# Reading a minibinder's interface with a Pseudomonas immunity protein

The starting design is a 79-residue minibinder that lies against one helix of its target, an Immunity protein 40 domain-containing protein from Pseudomonas. All structures here are modelled, and every verdict on binding is a prediction drawn from them, with nothing measured.

Target sequence: MTLADLQRLSVSQSELVLPYPHAITALQLLEATGAILMGWEGWLLYPDGRLGHSDMHQGTTDTSALSSSEAYSWAKASMTLSQNEHELQNETTDIKLLFCIVVNA

Starting design: SNLLLDGPKEVSTAEEAKEYLRAALKNALEAAKVDELAFRILLDFLGESIEAYLESGLVDEDDAEEVRREARERVREVR

The two are predicted to dock like this:
Amino acid sequence: MTLADLQRLSVSQSELVLPYPHAITALQLLEATGAILMGWEGWLLYPDGRLGHSDMHQGTTDTSALSSSEAYSWAKASMTLSQNEHELQNETTDIKLLFCIVVNA
Amino acid sequence: SNLLLDGPKEVSTAEEAKEYLRAALKNALEAAKVDELAFRILLDFLGESIEAYLESGLVDEDDAEEVRREARERVREVR
């Protein structure tokens, strides 16, 4: 699976906005390109196709204190934790948490 | 906010706390498949979450030891 494949799966044409399993793959591929990770922002996908932003789920990394590999690892950890929290809070809903990955151009 | 910086989910019952802790363990084990440092971060978060729930009285020492024993066993299986 390539970044181009992941971009096709993204709900955004300009950003990588992906569900948990694909968002982790995207982080791994982006790290390999040398992209500088700024963090991620949570989006909500409702069953009717509407998109919203999550106020509860976001992952911002202070890159001045972390190496690139540490920043990517913290993003993977925080995405995993946020996915777990979302699933627990939304056991009876079909609202999906998506991860908008923010890199420095 | 970032959940790793804010501590574990606030829950009302011991059963909810144990469910959260087991889910946190499961997620740490999934991270172990893809990133060693992410695994360590989530394991540290699990340990901190156990201590937070113990300190608040939401779980007792038997519950905490049960989760810790399960964590040791499950981690050994992936190592």

The binder's second helix lays Leu37, Ala38, Ile41, Leu42 and Phe45 along the target from Glu70 to Leu81. Just before that helix, binder Asp35 forms a hydrogen bond with target Ser73 and a salt bridge with target Lys76. From the binder's first helix, Tyr20 and Asn27 hydrogen-bond to target Glu85 and Asn84 respectively, while Leu3 and Leu4 of its N-terminal loop gather around target Leu81.

Each mutant is made from, and compared with, the best design so far, called the reference. Replacements are always in the binder.

## I41V

Is predicted binding diminished in the I41V mutant? Yes, greatly. Binder Ile41, in the second helix, rests against target Ser73, Trp74 and Ala77. Valine is similarly branched but one carbon smaller, and the mutant cannot be placed reliably on the target. The site may need isoleucine's full reach.

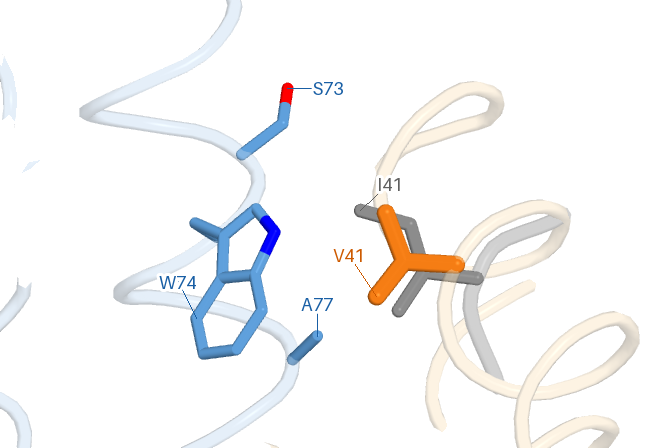
I41V beside target Ser73, Trp74 and Ala77, with the old side chain gray, the new one orange and target residues blue. Only one of the repeated predictions is pictured each time, with dashes for its possible hydrogen bonds; only those that persist from model to model count as bonds in the text.

## A38R

Does the A38R mutant gain or lose affinity compared with the reference? It is predicted to lose a great deal. Binder Ala38 meets target Ala77, an alanine pairing that lets helices approach closely. With arginine, no dependable binding arrangement emerges, probably because the long, charged side chain lacks room.

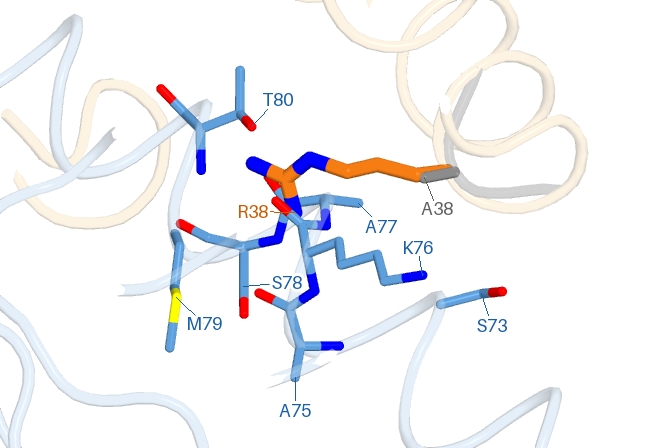
A38R laid onto the reference pose, near target Ser73, Lys76, Ala77 and Thr80.

## L42H

Is the L42H mutant better, worse or tied? Far worse, by prediction. Leu42, in the binder's second helix, covers target Ala77 and Thr80, whereas histidine leaves the binder's placement uncertain. A flat, polar ring is plausibly a poor match for the methyl groups of those target residues.

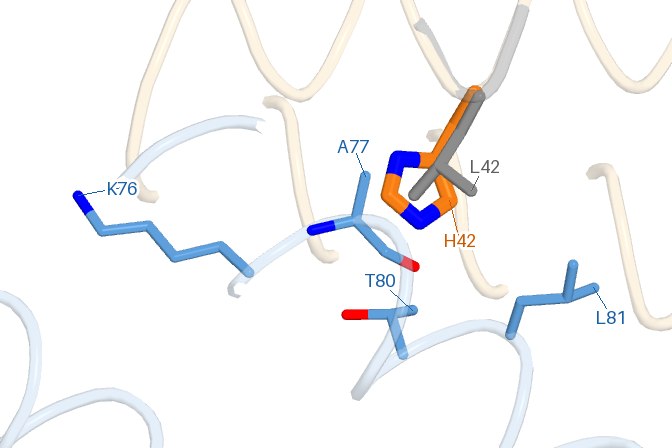
L42H laid onto the reference pose, with target Lys76, Ala77, Thr80 and Leu81.

## A38K and F45I

If A38K and F45I are introduced together, is binding predicted to drop? Yes, steeply. In the reference, binder Ala38 touches target Ala77 and binder Phe45 leans on target Leu81; the mutant yields no trustworthy complex. Lysine may crowd the helices, as arginine seems to, but the loss of the aromatic ring could also contribute.

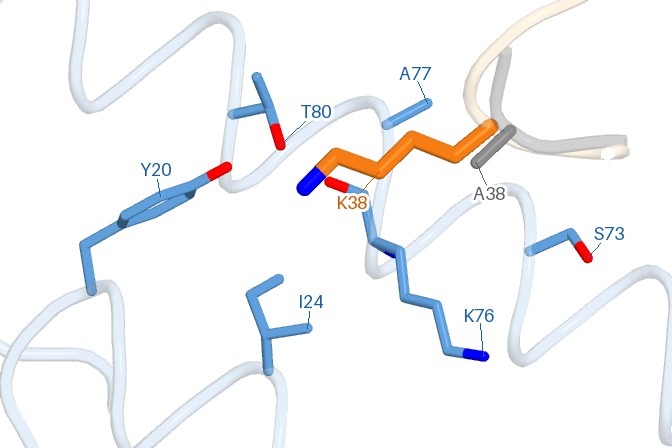
A38K from the double mutant, laid onto the reference pose near target Ser73, Lys76, Ala77 and Thr80.

## A24S

Does A24S diminish modelled binding? No, it stays about the same, and the replacement is not kept. Alanine and serine at this first-helix position both only graze target Asn84. Elsewhere, binder Leu5 gains contact with target Ser78 and Leu81, while binder Leu3 leaves target Leu81 and Glu85 and binder Leu4 leaves target Trp74. The loop can apparently rearrange at little net cost.

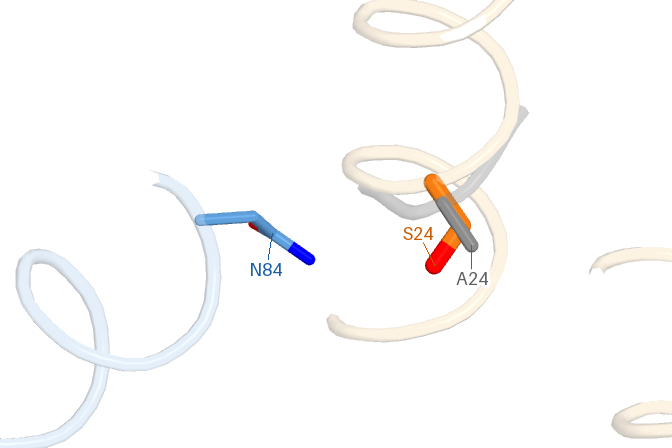
A24S next to target Asn84.

## I41E

Is affinity gained or lost with I41E? Lost, by a wide computed margin. Where binder Ile41 lies against target Ser73, Trp74 and Ala77, glutamate gives no convincing fit. Burying a charge there is probably costly. Together with valine, this suggests that both size and nonpolar character matter.

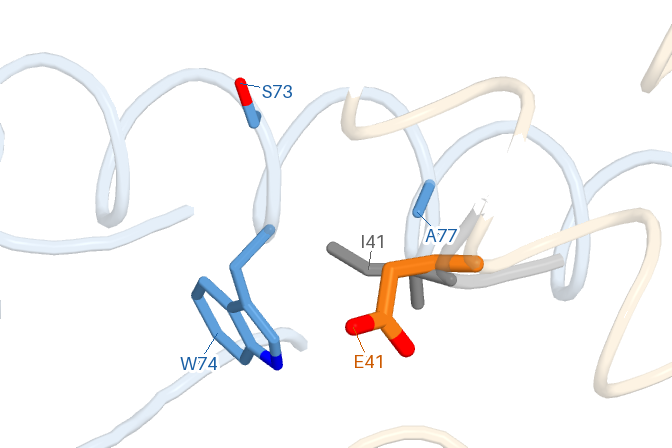
I41E with target Ser73, Trp74 and Ala77.

## S1T and N27K

Does pairing S1T with N27K come out better, worse or level? Much worse in predicted binding. Binder Ser1 only brushes target Asp55, Met56 and Gln58, while binder Asn27 touches target Thr80 and hydrogen-bonds to target Asn84. The mutant's position on the target is unresolved. Disturbing the closer contact is the likelier cause, though neither replacement is tested alone.

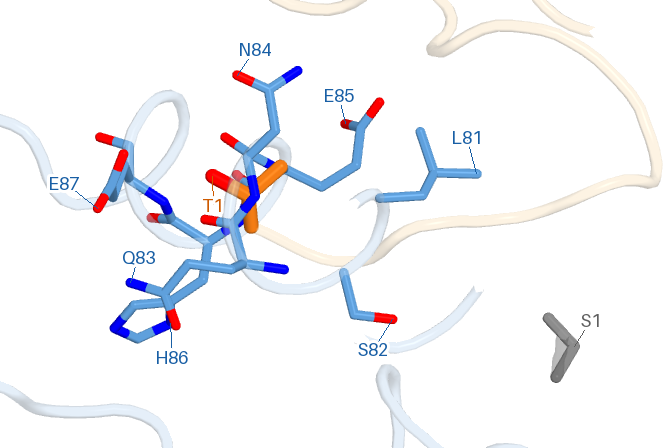
S1T from the double mutant, laid onto the reference pose with target residues Leu81 through Glu87.

## V34E

With V34E in place, is binding expected to fall? Yes, it is. Binder Val34 ends the first helix, lightly touching target Ile24, Gln28 and Lys76. Glutamate stays near only Gln28, and binder Ala38 loses contact with target Ala77. A change at the rim may thus loosen the central packing.

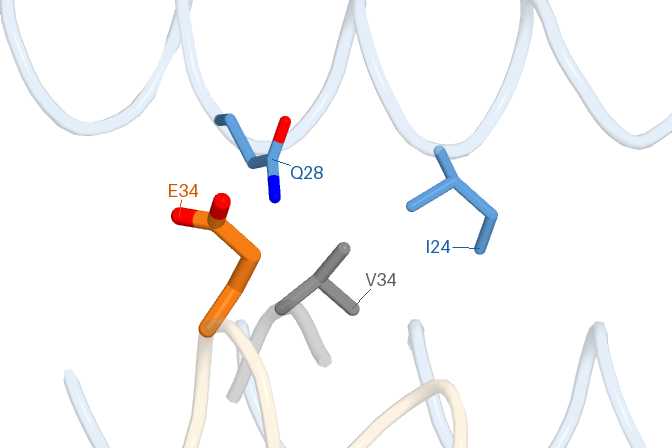
V34E near target Ile24 and Gln28.

## N2K

Is computed binding diminished in the N2K mutant? No, it is enhanced, and this mutant becomes the reference. Binder Asn2 skims target Gln58, Gly59, Thr60 and Ser78, whereas lysine makes no lasting contact.

The neighbouring loop rearranges. Binder Leu3 moves from target Leu81 and Glu85 to target Leu66, binder Leu4 trades packing against target Trp74 for a backbone hydrogen bond to it, and binder Leu5 reaches target Ser78. The benefit therefore seems indirect.

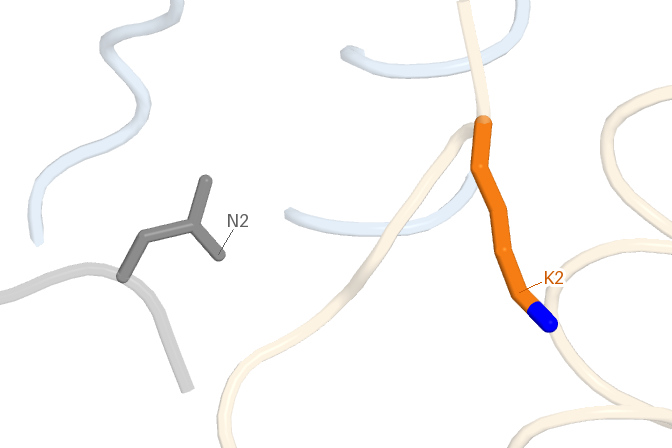
N2K with the old binder laid onto the new pose and no target residue close enough to draw.

## F45S

Does the F45S mutant gain or lose affinity? It suffers a large predicted loss. Binder Phe45 covers target Leu81, but serine has no stable partner. The hydrogen bonds from binder Tyr20 to target Glu85 and from binder Leu4 to target Trp74 also disappear, suggesting that the ring helps seat the wider interface.

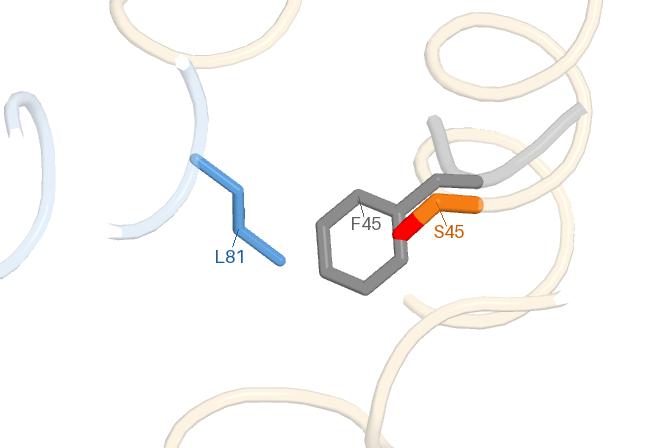
F45S opposite target Leu81.

## E30L

How does E30L rate: better, worse or a tie? Worse, as modelled. Neither glutamate nor leucine at this first-helix position touches the target consistently. The backbone hydrogen bond between binder Leu4 and target Trp74 is lost, but local contacts do not explain the result.

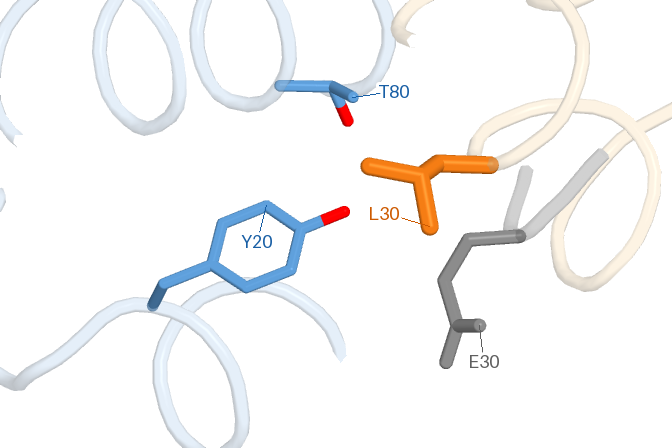
E30L with target Tyr20 and Thr80.

## K9R

Supposing K9R is introduced, is binding predicted to drop? Yes, sharply. Lys9, in the binder's N-terminal loop, only skirts target Glu85, Leu88 and Gln89. Arginine makes a backbone hydrogen bond with Glu85 and lies against the other two. However, binder Leu3 leaves target Leu66 and binder Leu4 loses its bond to target Trp74, which may outweigh the local gains.

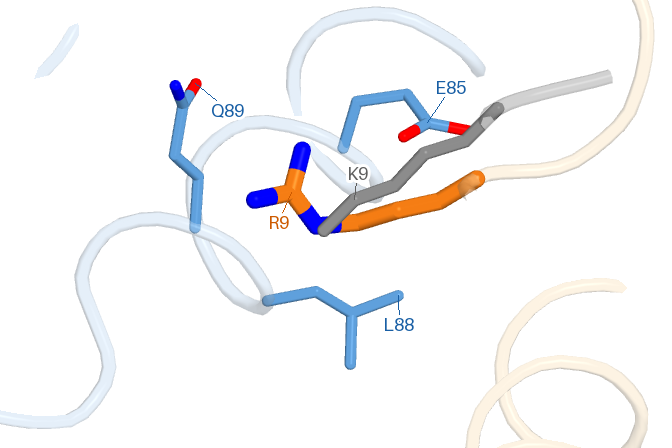
K9R beside target Glu85, Leu88 and Gln89.

## L5F

Is predicted binding weakened by L5F? Yes, it is weakened. Leu5, in the same binder loop, nestles among target Trp74, Ser78 and Leu81, and phenylalanine keeps only the latter two. Binder Leu4 goes from hydrogen bonding back to packing against Trp74, and binder Leu3 releases target Leu66. The ring seems to fit less neatly than leucine.

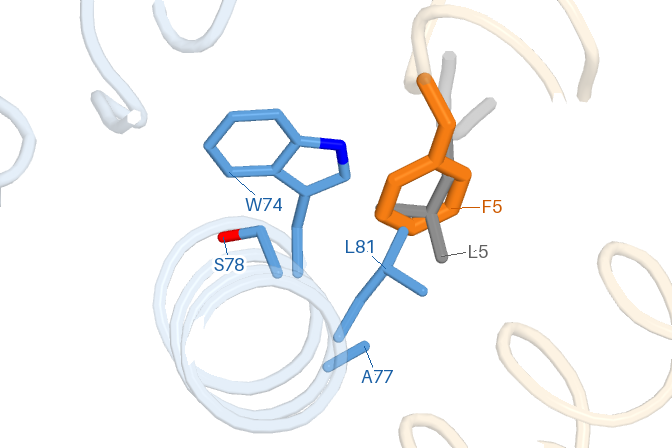
L5F among target Trp74, Ala77, Ser78 and Leu81.

## L5V

Does L5V raise or lower affinity relative to the reference? It lowers the expected affinity greatly. Valine holds none of binder Leu5's contacts with target Trp74, Ser78 and Leu81. The loop also loses its hold on target Leu66 and its bond to Trp74, although binder Ile41 gains contact with target Ser73. Valine appears too short where phenylalanine appears too bulky.

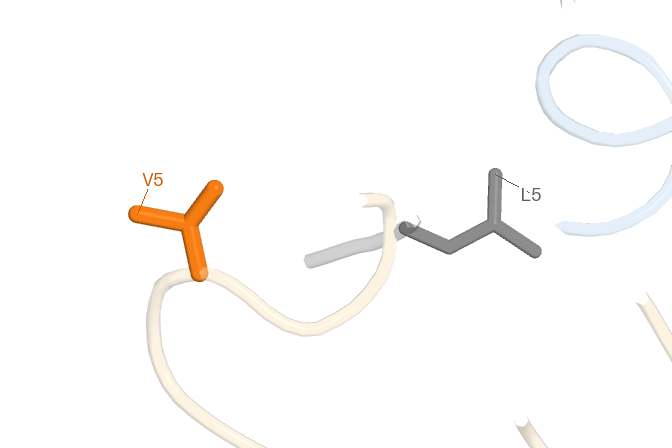
L5V with the old binder laid onto the new pose and no target residue near enough to show.

## L37Q

Is L37Q better than the reference, worse or even? Worse, in the prediction. Binder Leu37, early in the second helix, touches target Glu70 and Ser73, and so does glutamine. The contacts therefore offer no explanation, though a polar amide may gain less than leucine from being covered.

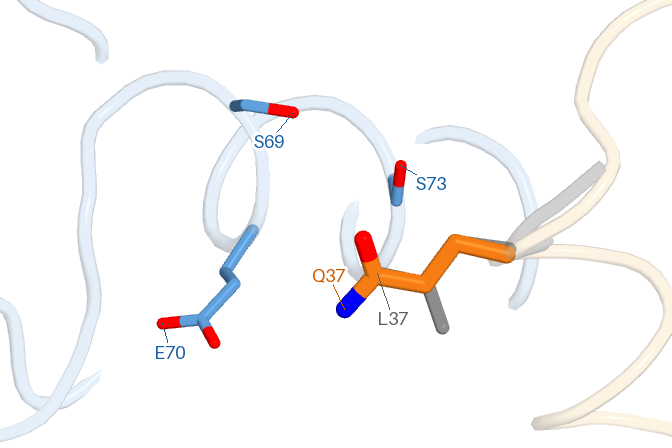
L37Q alongside target Ser69, Glu70 and Ser73.

## L4P

If L4P is made, is binding expected to decline? Yes, a decline is predicted. Binder Leu4's backbone hydrogen bond with target Trp74 gives way to proline contacts with target Trp40, Gln58 and Ser78. Binder Ile41 picks up target Ser73, while binder Leu3 loses target Leu66. Proline restricts the backbone and lacks an amide hydrogen, either of which could disfavor this loop's arrangement.

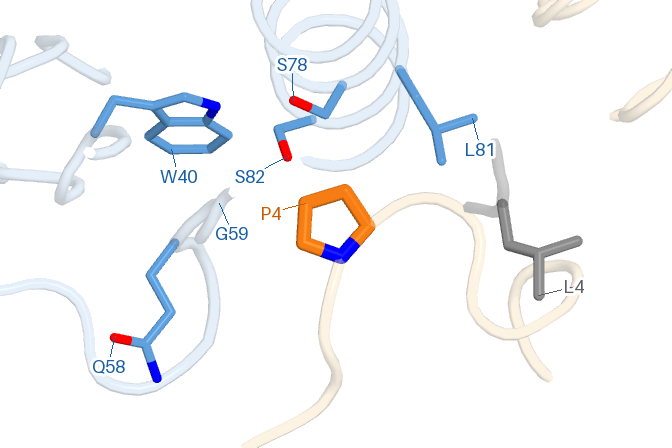
L4P with the old binder laid onto the new pose, near target Trp40, Gln58 and Ser78.

## K9R and A31M

Is modelled binding diminished when K9R and A31M are combined? No, it is enhanced, and both enter the reference. Binder Arg9 settles against target Glu85 and Leu88, which lysine only grazes. In the binder's first helix, Met31 reaches target Lys76, where alanine has no regular contact. Binder Ala38 and Leu42 gain target Ser73 and Leu81 respectively, although some contacts of binder Leu4, Leu5 and Asn27 lapse.

Since K9R alone fares far worse against the same reference, A31M makes the difference in this pair, perhaps by covering the hydrocarbon stem of target Lys76. Whether arginine helps once methionine is present is untested.

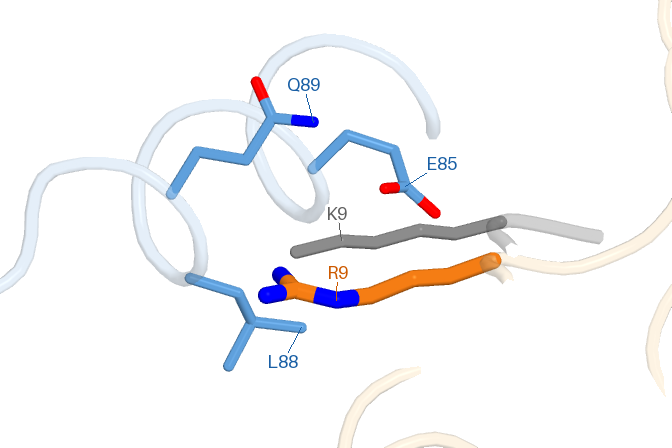
K9R in the double mutant, with target Glu85, Leu88 and Gln89.

## K2N

Does the K2N reversal gain or lose affinity? Neither; predicted affinity is about the same, and the reference keeps Lys2. The restored asparagine faintly touches target Gln58 and Ser78, while lysine has no steady partner. Lysine's earlier advantage seems to depend on the rest of the binder.

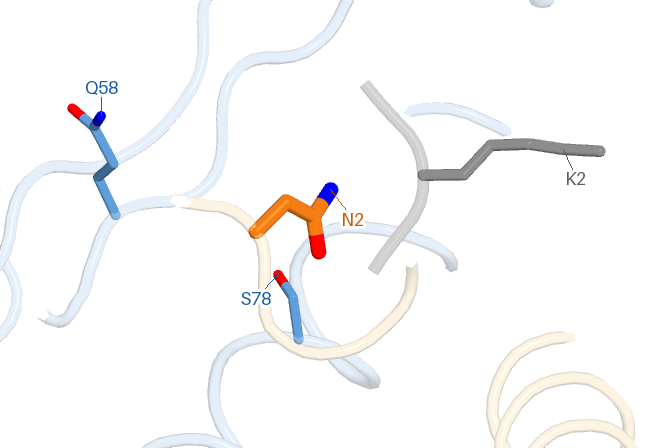
K2N with the old binder laid onto the new pose, near target Gln58 and Ser78.

## N27S

Is the N27S mutant better, worse or tied? Better, by prediction, and it becomes the reference. At this stage binder Asn27 rests only on target Thr80. Serine keeps that contact, adds target Leu81 and hydrogen-bonds to target Asn84.

The binder also shifts. Its Glu19 meets target Leu88, and its Lys26 touches target Asn84 and forms a salt bridge with target Glu87. In exchange, binder Arg9 leaves target Leu88, and binder Leu42 leaves target Thr80 and Leu81. A smaller polar residue may let the first helix settle closer, consistent with the poor showing of the mutant carrying lysine here.

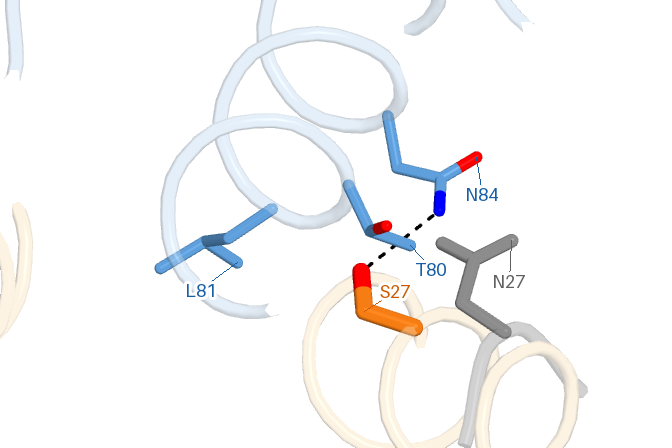
N27S with target Thr80, Leu81 and Asn84.

## What the predictions favor

The best design overall carries N2K, K9R, N27S and A31M. Its interface is modelled with confidence, and it is predicted to bind far better than the start.

Final design: SKLLLDGPREVSTAEEAKEYLRAALKSALEMAKVDELAFRILLDFLGESIEAYLESGLVDEDDAEEVRREARERVREVR

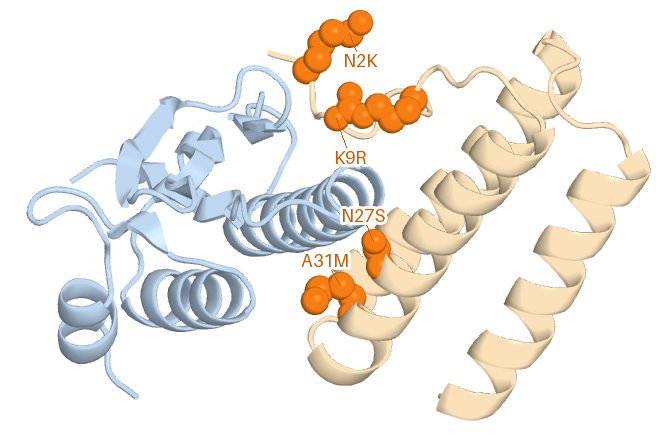
The final complex, with the target pale blue, the binder pale orange and side chains that differ from the start as orange spheres.

The predictions favor a closely fitted nonpolar face against target Ser73, Trp74, Ala77 and Leu81. On the binder, that means a tiny Ala38, full-sized aliphatic side chains at Leu37, Ile41 and Leu42, and an aromatic Phe45. In the binder's loop, leucine is preferred to the alternatives tried at positions 4 and 5.

Around that face, the favored binder has a long, flexible Met31 over target Lys76 and Thr80, and a small Ser27 bonded to target Asn84. Salt bridges link binder Asp35, Arg9 and Lys26 to target Lys76, Glu85 and Glu87 respectively, though their separate worth is not established. Binder Glu30 ends up hydrogen-bonded to target Tyr20 and Asn84.

The predictions argue against long, charged residues at binder position 38, polar ones at 37, 41, 42 or 45, and shorter ones at 5, 41 or 45. They also disfavor proline at 4, phenylalanine at 5, leucine at 30 and glutamate at 34. Binder positions 2 and 9 need judging in context, with Arg9 faring well only alongside Met31.